Interviewer: The target is MazF, a bacterial mRNA interferase, and the binder is a nanobody. These are the two starting sequences.
Target sequence: MVKRGDIISAVLPGDYGKPRPVLVVQSDLFDQHPSVTVLPITSHMVDAPLFRLSLDPERTGLNRPSQVMIDKATTIARKRLVQPIGRMPEDDMLRLNRLLAVFMGIVT
Starting binder sequence: QVQLQESGGGLVQAGGSLRLSCAASGNISSDDDVGWYRQAPGKERELVAGIFIGGITRYADSVKGRFTISRDNAKNTVYLQMNSLKPEDTAVYYCAVNRDWSRPLDSDDSYWGQGTQVTVSS

Predicted starting complex, target first:
Amino acid sequence: MVKRGDIISAVLPGDYGKPRPVLVVQSDLFDQHPSVTVLPITSHMVDAPLFRLSLDPERTGLNRPSQVMIDKATTIARKRLVQPIGRMPEDDMLRLNRLLAVFMGIVT
Amino acid sequence: QVQLQESGGGLVQAGGSLRLSCAASGNISSDDDVGWYRQAPGKERELVAGIFIGGITRYADSVKGRFTISRDNAKNTVYLQMNSLKPEDTAVYYCAVNRDWSRPLDSDDSYWGQGTQVTVSS
């Protein structure tokens, strides 16, 4: 069962079938929906704290330092999810929720 | 900077085998994604086989059970063993290395070889 906060490899459009890590951000209330909304995870680090959240590889199951891309939400068919990698730590998820709400204009 | 050179392509009859090699001029980390892609004329480039994050191998559905990707870190080389070849496997085959998961395959952190032609005759 895929849940919000899971880190999973997924095939995004335009990547020729190459999987990349993503964070599931869709509410578990919609876990039967045929698609899933995710945020890409990049290993290209930039100093942009309003739309990048840095992740610790030892806590997430990723093998190098990385960032969640708050500004790149993408909705894909669930069949594009390939393989579990790990899970967001709870404290990181709280910070992610605030960043996403600010980016989407829900809060200030 | 990594430069990649494919070899081992050619003309082969259906049912035959080829082994492609991809030699890298720089060190390829075990953490780097490596893969073989192919492009037939008029079609989109597609993943054939790859070794990705966590050491996980993936194959296109059309090649599962026939192709095997492997790597030799001591030789900085990635291989594709292609068995039971079919005419629909005819394409230019490209080797790629990705150091950054998030970037498109044509970014500065993605390295491609020049390609090697594989032609499978019936």
């Amino acid at each position: 069962m895929v849940k919000r906060g899971d880190i999973i490899s997924a095939v995004l459009p335009g990547d020729y079938g190459k999987p990349r890590p993503v964070l599931v951000v869709q509410s578990d209330l919609f876990d039967q929906h045929p698609s899933v909304t995710v945020l890409p995870i990049t290993s290209h680090m930039v100093d942009a704290p309003l739309f990048r959240l840095s992740l610790d590889p030892e806590r997430t199951g990723l093998n190098r330092p990385s960032q969640v891309m708050i500004d790149k939400a993408t909705t894909i068919a669930r069949k594009r999810l390939v393989q579990p990698i790990g899970r967001m730590p709870e404290d990181d998820m709280l910070r992610l929720n605030r960043l996403l709400a600010v980016f989407m204009g829900i809060v200030t | 900077q990594v430069q990649l050179q494919e070899s081992g392509g050619g003309l082969v009859q259906a049912g035959g085998s080829l082994r492609l090699s991809c030699a890298a001029s720089g060190n390829i980390s075990s953490d780097d994604d490596v893969g073989w892609y192919r492009q037939a004329p008029g079609k989109e480039r597609e993943l054939v086989a790859g070794i990705f994050i966590g050491g996980i191998t993936r194959y296109a559905d059309s090649v599962k059970g026939r192709f095997t990707i492997s790597r030799d870190n001591a030789k900085n080389t990635v291989y594709l063993q292609m068995n039971s070849l079919k005419p629909e496997d005819t394409a230019v085959y490209y080797c790629a290395v990705n150091r950054d998961w998030s970037r498109p395959l044509d970014s500065d952190d993605s390295y491609w070889g020049q390609g090697t032609q594989v032609t499978v005759s019936s």

Designer: Everything we say here about structure or binding comes from computation; none of it has been measured.

Interviewer: The first variant is I56F. What is I56 doing beforehand?

Designer: It sits in CDR2 and packs on the target's Q83. (Numbers simply count along each chain.) With phenylalanine there, computed binding goes up, so F56 joins the incumbent. The new side chain still packs on Q83, while two binder neighbours gain contacts: I53 with the target's L62, and L105 with its D15. A likely reason is size, since the larger aromatic ring offers more surface to pack.

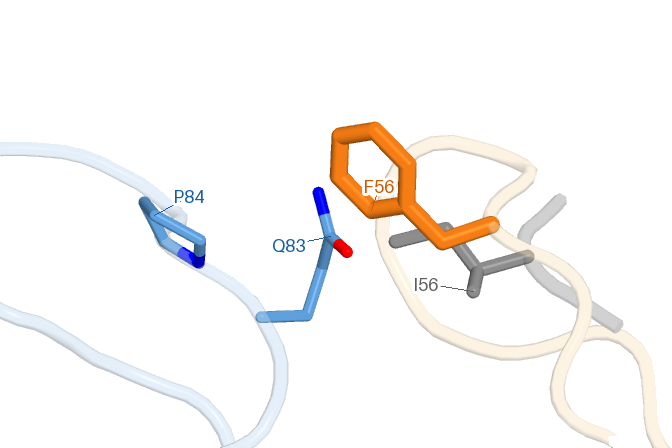
Close-up of I56F, with the old side chain in gray, the new one in orange and the target's Q83 and P84 in blue. Each close-up shows one of several predicted models, with close polar atoms joined by dashes; the text counts only contacts that most of the models share.

Interviewer: Next, R99P, in CDR3. Does the arginine's side chain matter here?

Designer: The listed contact is not from the side chain. R99 uses its backbone to hydrogen-bond the target's R64. Put proline there and computed binding goes down, by a large margin; the incumbent keeps R99. The model finds no placement it trusts for this variant, so there are no new contacts to read. My inference is that proline's rigid ring disturbs the loop's backbone.

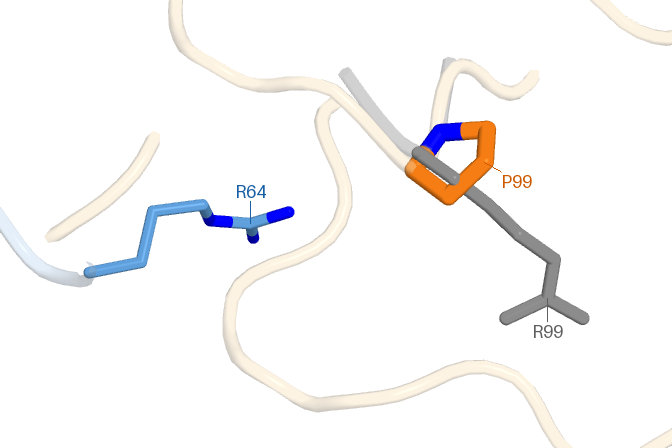
Close-up of R99P laid onto the earlier design's pose, near the target's R64.

Interviewer: Then D33N, a replacement that barely alters size.

Designer: But it does remove a charge. D33, in CDR1, packs on the target's K18 and forms a salt bridge with it. The predicted effect is strongly negative, and D33 stays. Again the model can't place the variant with confidence. The probable cause is the lost charge: asparagine is neutral and cannot form a salt bridge with a lysine.

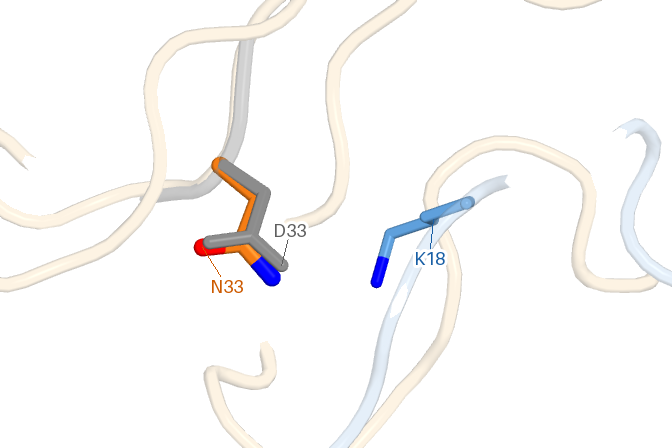
Close-up of D33N laid onto the earlier design's pose, beside the target's K18.

Interviewer: Now three replacements together: F52Y, I53V and D106N.

Designer: In CDR2, F52 packs on the target's K18 and P19, and I53 packs on L62, N63 and I85. D106, in CDR3, has no steady contact with the target. As a group they send computed binding down steeply, and the incumbent is unchanged. No reliable pose comes out, so the contacts can't tell us which replacement does the damage.

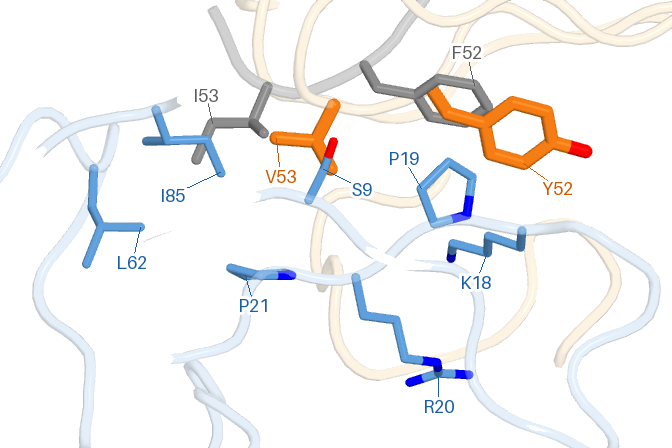
Close-up of F52Y and I53V, with the target's S9, K18, P19, R20, P21, L62 and I85.

Interviewer: R103A trims a long, charged CDR3 side chain to almost nothing. What does R103 hold?

Designer: The target's H44, by packing and a hydrogen bond. Yet computed binding stays about where it was, and the incumbent keeps R103. The alanine makes only slight contact with the target's D15 and R20. Presumably the H44 contact contributes little overall.

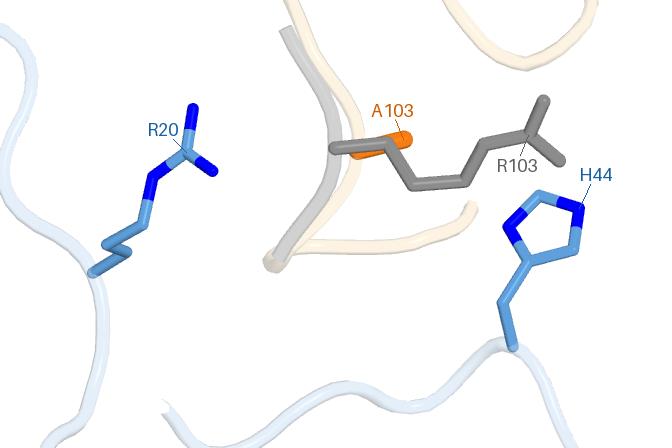
Close-up of R103A, with the target's R20 and H44.

Interviewer: G55R goes the other way, adding a long side chain in CDR2. Does G55 touch anything?

Designer: Nothing steady. With arginine there, the predicted effect is positive, and R55 is carried forward beside F56. Its side chain hydrogen-bonds the backbone of the target's G61. Nearby, I53 gains packing on P21 and a backbone hydrogen bond to N63, and F56 now also packs on I85. S102 and L105 each lose a contact, to S43 and D15 respectively. The plain reading is that a polar, reaching side chain finds a partner where glycine has none to offer.

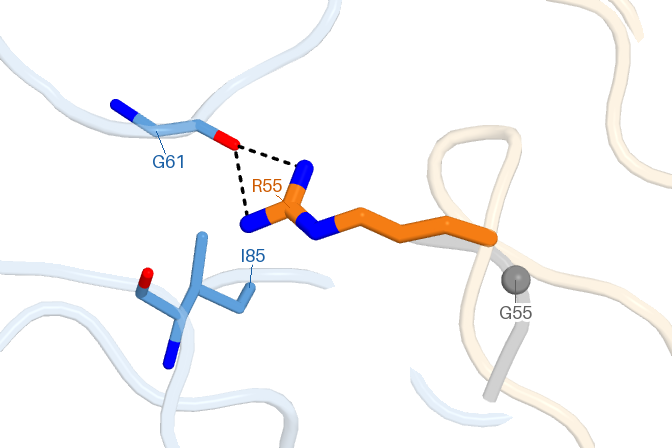
Close-up of G55R, with the target's G61 and I85.

Interviewer: I28L, in CDR1, swaps one greasy residue for another. What is I28 touching?

Designer: It has no steady contact with the target, and neither does the leucine that replaces it. Computed binding hardly moves, so I28 remains. That fits a position away from the interface, exchanging side chains of similar size and character.

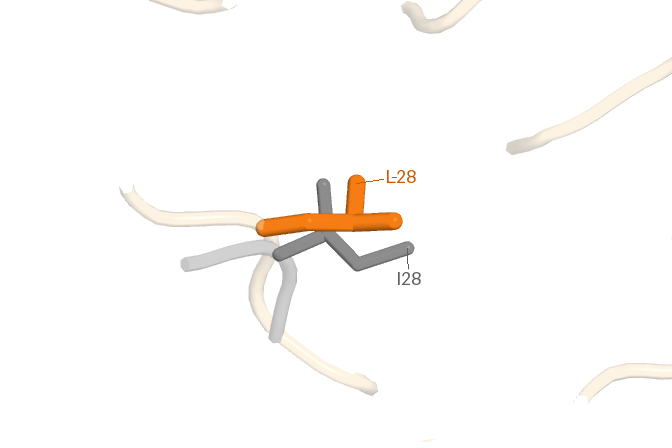
Close-up of I28L, where no target residue lies close enough to be drawn.

Interviewer: R99P again, this time with F56 and R55 in the background. Could the new setting change the answer?

Designer: R99's backbone now hydrogen-bonds both S43 and R64 of the target. Even so, computed binding drops sharply once more, and R99 stays. This time the model does give a pose, and the proline keeps both of those hydrogen bonds. The losses lie elsewhere: D31 loses its backbone hydrogen bond to N63, and I53 no longer packs on L62 or N63. A stiffer loop that disturbs its surroundings would fit both attempts, though that remains an inference.

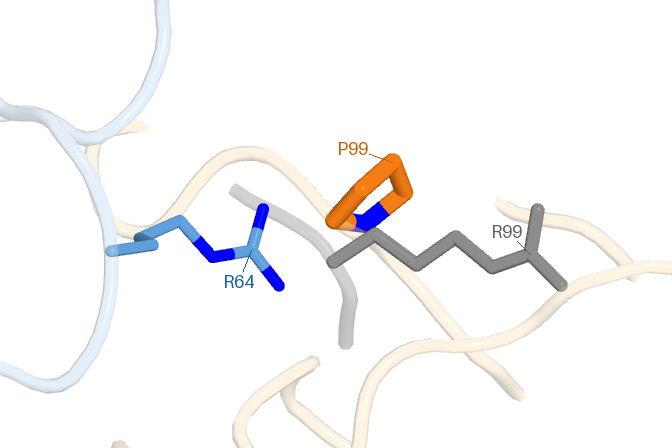
Close-up of R99P in the newer background, near the target's R64.

Interviewer: Another set of three: F56I, R58F and S102A.

Designer: F56 packs on the target's Q83 and I85, and R58, also in CDR2, packs on P19 and V82. S102, in CDR3, packs on T42, hydrogen-bonds it, and makes a backbone hydrogen bond to R20. Together the replacements have a negative predicted effect, so none is kept. I56 and F58 hold the same packing partners as before, but A102 only grazes K18. D100 also loses its hydrogen bond to T42. Alanine's lack of a hydroxyl may contribute, but the grouping leaves each replacement's share unknown.

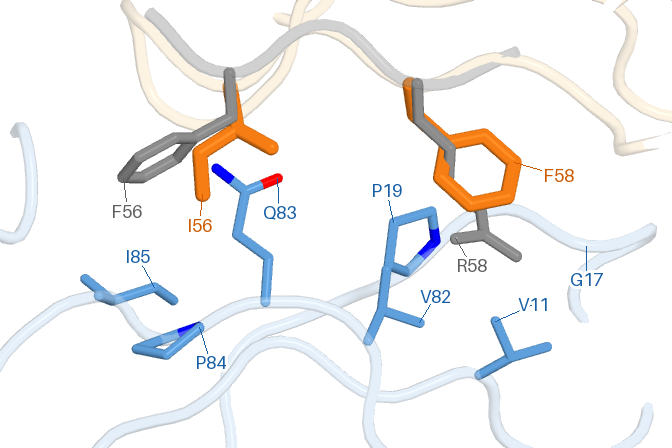
Close-up of F56I and R58F, with the target's V11, G17, P19, V82, Q83, P84 and I85.

Interviewer: Three in CDR3 now: N98D, W101Y and R103S. What do the old residues do?

Designer: N98 packs on the target's K18. W101 covers a broad patch, P21, I41, T42, S43, L62, R64 and S66, with a backbone hydrogen bond to S43. R103 makes only marginal contact with D15 and R20. Computed binding goes up, and all three replacements enter the incumbent. D98 now forms salt bridges with K18 and R20. Y101 keeps most of the packing, giving up L62 and S66, but its side chain hydrogen-bonds S66 and its backbone R20. S103 also makes a backbone hydrogen bond to R20. The new negative charge facing two positive residues is an attractive explanation, but nothing here separates it from the other two replacements.

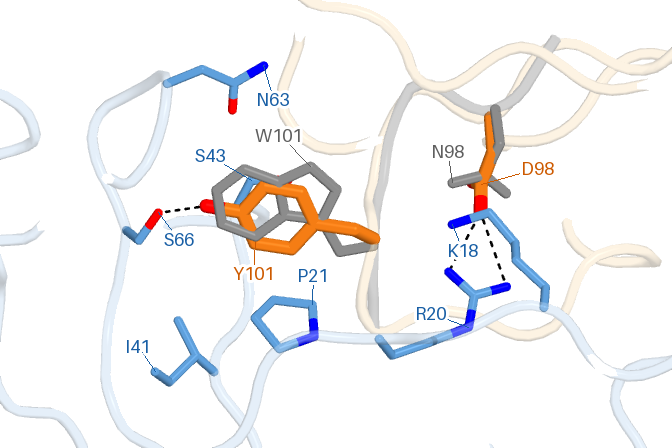
Close-up of N98D and W101Y, with the target's K18, R20, P21, I41, S43, N63 and S66.

Interviewer: F56Q, D98S and D100S would put small or polar side chains at three contact positions. What is at stake?

Designer: F56 packs on Q83 and I85, and D98 has its salt bridges to K18 and R20. D100 hydrogen-bonds T42 and S43 through its side chain and R20 through its backbone, and it packs on H44. The computed loss is large, and the incumbent stands. Q56 keeps Q83 but not I85, S98 just brushes K18, and S100 finds only a hydrogen bond to R64. R55 also loses its hold on G61. Two negative charges disappear next to a positively charged part of the target, which probably hurts, though the three replacements can't be ranked against one another.

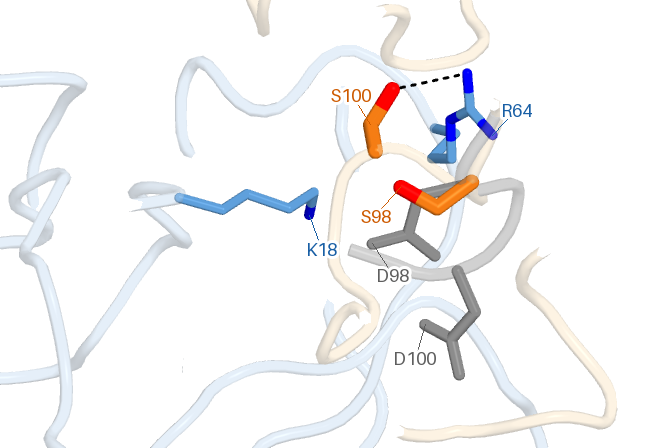
Close-up of D98S and D100S, with the old binder laid onto the new pose, near the target's K18 and R64.

Interviewer: R55G undoes an earlier replacement. What is R55 holding by now?

Designer: Its side chain hydrogen-bonds the backbone of both G61 and I85. Going back to glycine makes the predicted effect negative, so R55 stays. Glycine has no steady contact with the target; F56 also loses I85, and D98 loses its salt bridge with R20. Taken with G55R, this isolates the position: in two backgrounds, arginine is predicted to be better than glycine, most simply because it can hydrogen-bond there.

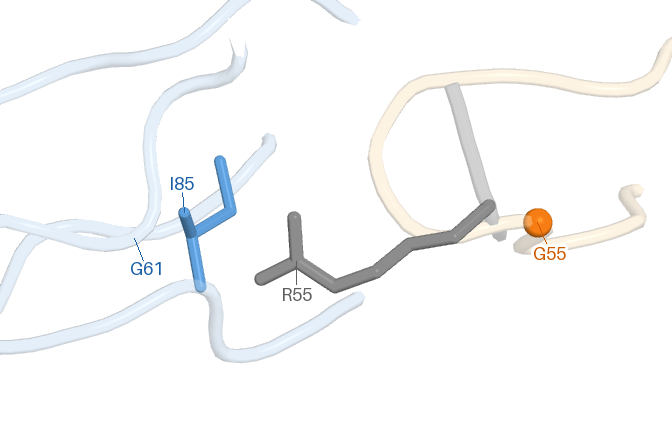
Close-up of R55G, with the target's G61 and I85.

Interviewer: I53V is tested alone this time. It's a tiny trim, so what is there to lose?

Designer: I53 packs on four target residues: P21, L62, N63 and I85. Computed binding goes down, and I53 is retained. Valine keeps the first three contacts but misses I85. Valine is slightly smaller, and that small shortfall in greasy surface is the likely reason.

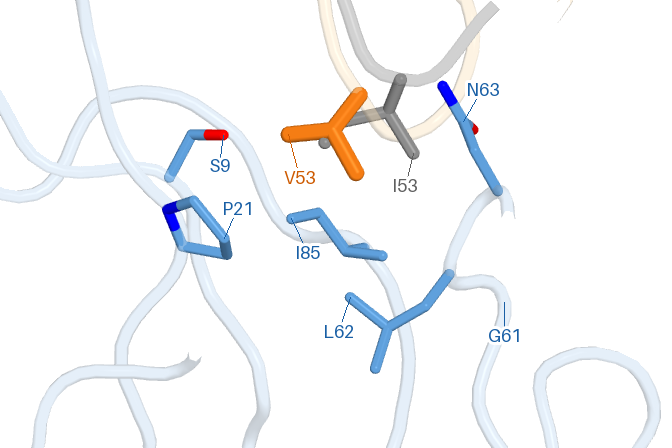
Close-up of I53V, with the target's S9, P21, G61, L62, N63 and I85.

Interviewer: F52L keeps the side chain hydrophobic but drops the ring. What does that ring pack on?

Designer: The target's K18 and P19. The predicted effect of leucine is negative, and F52 remains. L52 still packs on P19 but no longer on K18, and I53 loses P21. Losing the flat aromatic surface beside the lysine probably explains it.

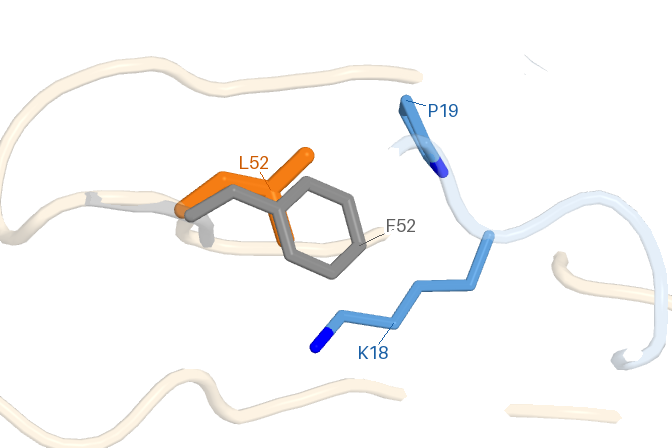
Close-up of F52L, with the target's K18 and P19.

Interviewer: And F56K, replacing a ring with a positive charge?

Designer: F56 is packing on Q83 and I85. With lysine, computed binding falls a long way, and F56 stays. K56 holds on to Q83 but not I85. Around it, D31 loses its backbone hydrogen bond to R64, R55 loses G61, and L105 loses its backbone hydrogen bond to D15. A charged, flexible chain is likely a poor substitute for an aromatic ring against I85.

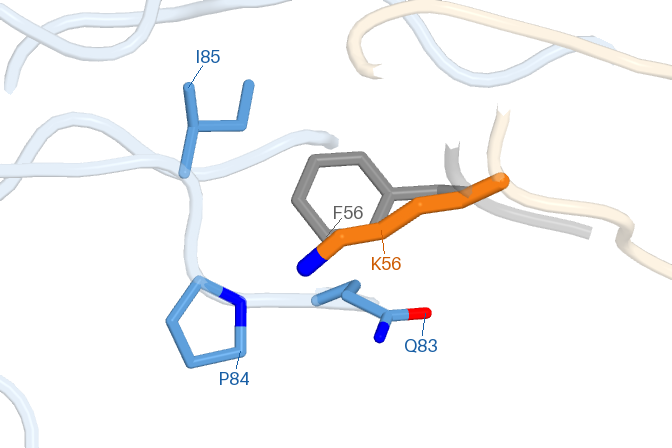
Close-up of F56K, with the target's Q83, P84 and I85.

Interviewer: F52G returns to position 52 and removes the side chain altogether.

Designer: So the packing on K18 and P19 has nothing to come from. Computed binding plunges, and the incumbent still has F52. The model offers no dependable pose. The inference is simple: glycine has no side chain to fill the space, whereas leucine at least keeps some of it.

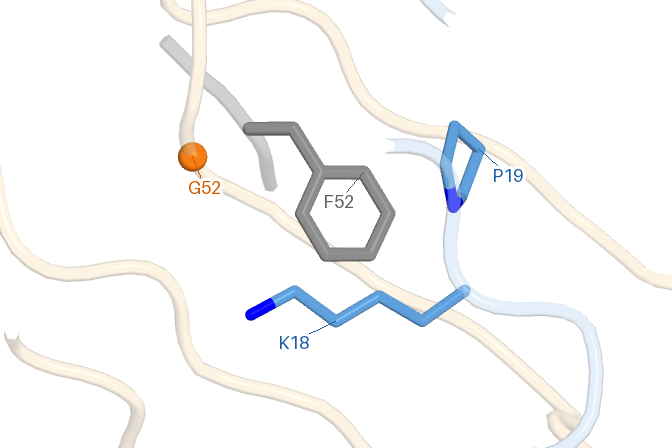
Close-up of F52G, with the target's K18 and P19.

Interviewer: Three more together: D31K, R58Y and Y101W. What are they replacing?

Designer: D31, in CDR1, makes backbone hydrogen bonds to N63 and R64. R58 packs on P19 and V82, and Y101 has its broad packing plus the hydrogen bond to S66. The predicted effect is negative, and all three are dropped. K31 and Y58 keep the listed contacts of the residues they replace. W101 even gains packing on L62 and S66 and a hydrogen bond to N63, though it gives up the one to S66. Elsewhere, I53 loses P21, D98 stops packing on K18, and D100 loses T42. Lysine does put a positive charge close to the target's R64, but the contacts don't settle which replacement is responsible.

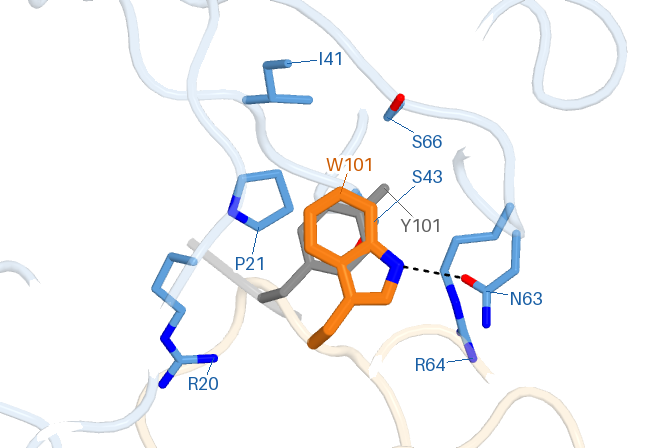
Close-up of Y101W, with the target's R20, P21, I41, S43, N63, R64 and S66.

Interviewer: Where does that leave the incumbent?

Designer: The best design overall is the one carrying I56F, G55R, N98D, W101Y and R103S. Its computed binding is far above the starting design's.
Final binder sequence: QVQLQESGGGLVQAGGSLRLSCAASGNISSDDDVGWYRQAPGKERELVAGIFIGRFTRYADSVKGRFTISRDNAKNTVYLQMNSLKPEDTAVYYCAVDRDYSSPLDSDDSYWGQGTQVTVSS

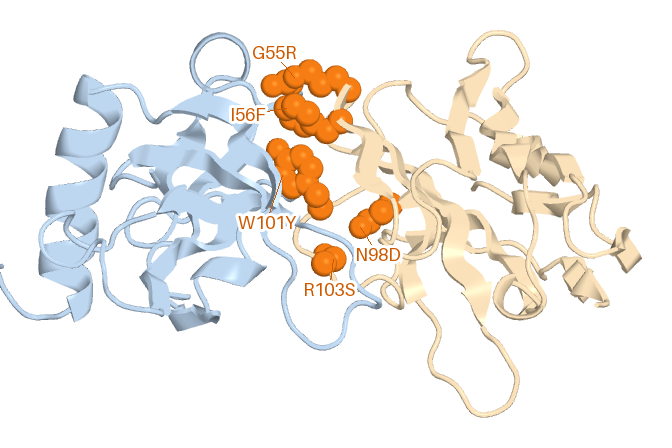
The whole final complex, with the target in pale blue, the binder in pale orange, and the side chains that differ from the start as orange spheres.

Interviewer: So what does this target want from a binder?

Designer: The predictions favor two things: a hydrophobic CDR2 and negative charge facing the target's K18 and R20.

In CDR2, keep an aromatic ring at 52, against K18 and P19; leucine is worse and glycine much worse. Keep isoleucine at 53, where even valine costs something. Position 56 favors phenylalanine over isoleucine, and lysine is a poor choice. Position 55 wants a long side chain that can hydrogen-bond the backbone of G61 and I85, and arginine does this where glycine cannot.

For charge, D33 is the clearest case, since neutral asparagine alone brings a large predicted loss. Aspartate at 98 and 100 looks favorable for similar reasons, but those positions were only changed in groups. So was 101, where tyrosine sits in the better design of both comparisons with tryptophan.

Interviewer: And what should a designer avoid or leave alone?

Designer: Avoid proline at 99, which fares badly in two backgrounds. Positions 28 and 103 look tolerant: I28L and R103A each change almost nothing. Replacements at 31, 58, 102 and 106 only appear in losing groups, so their individual effects remain open. The framework residues Y37, R45, L47 and W112 all contact the target's Y16 in the model, but none was varied, so their importance is untested.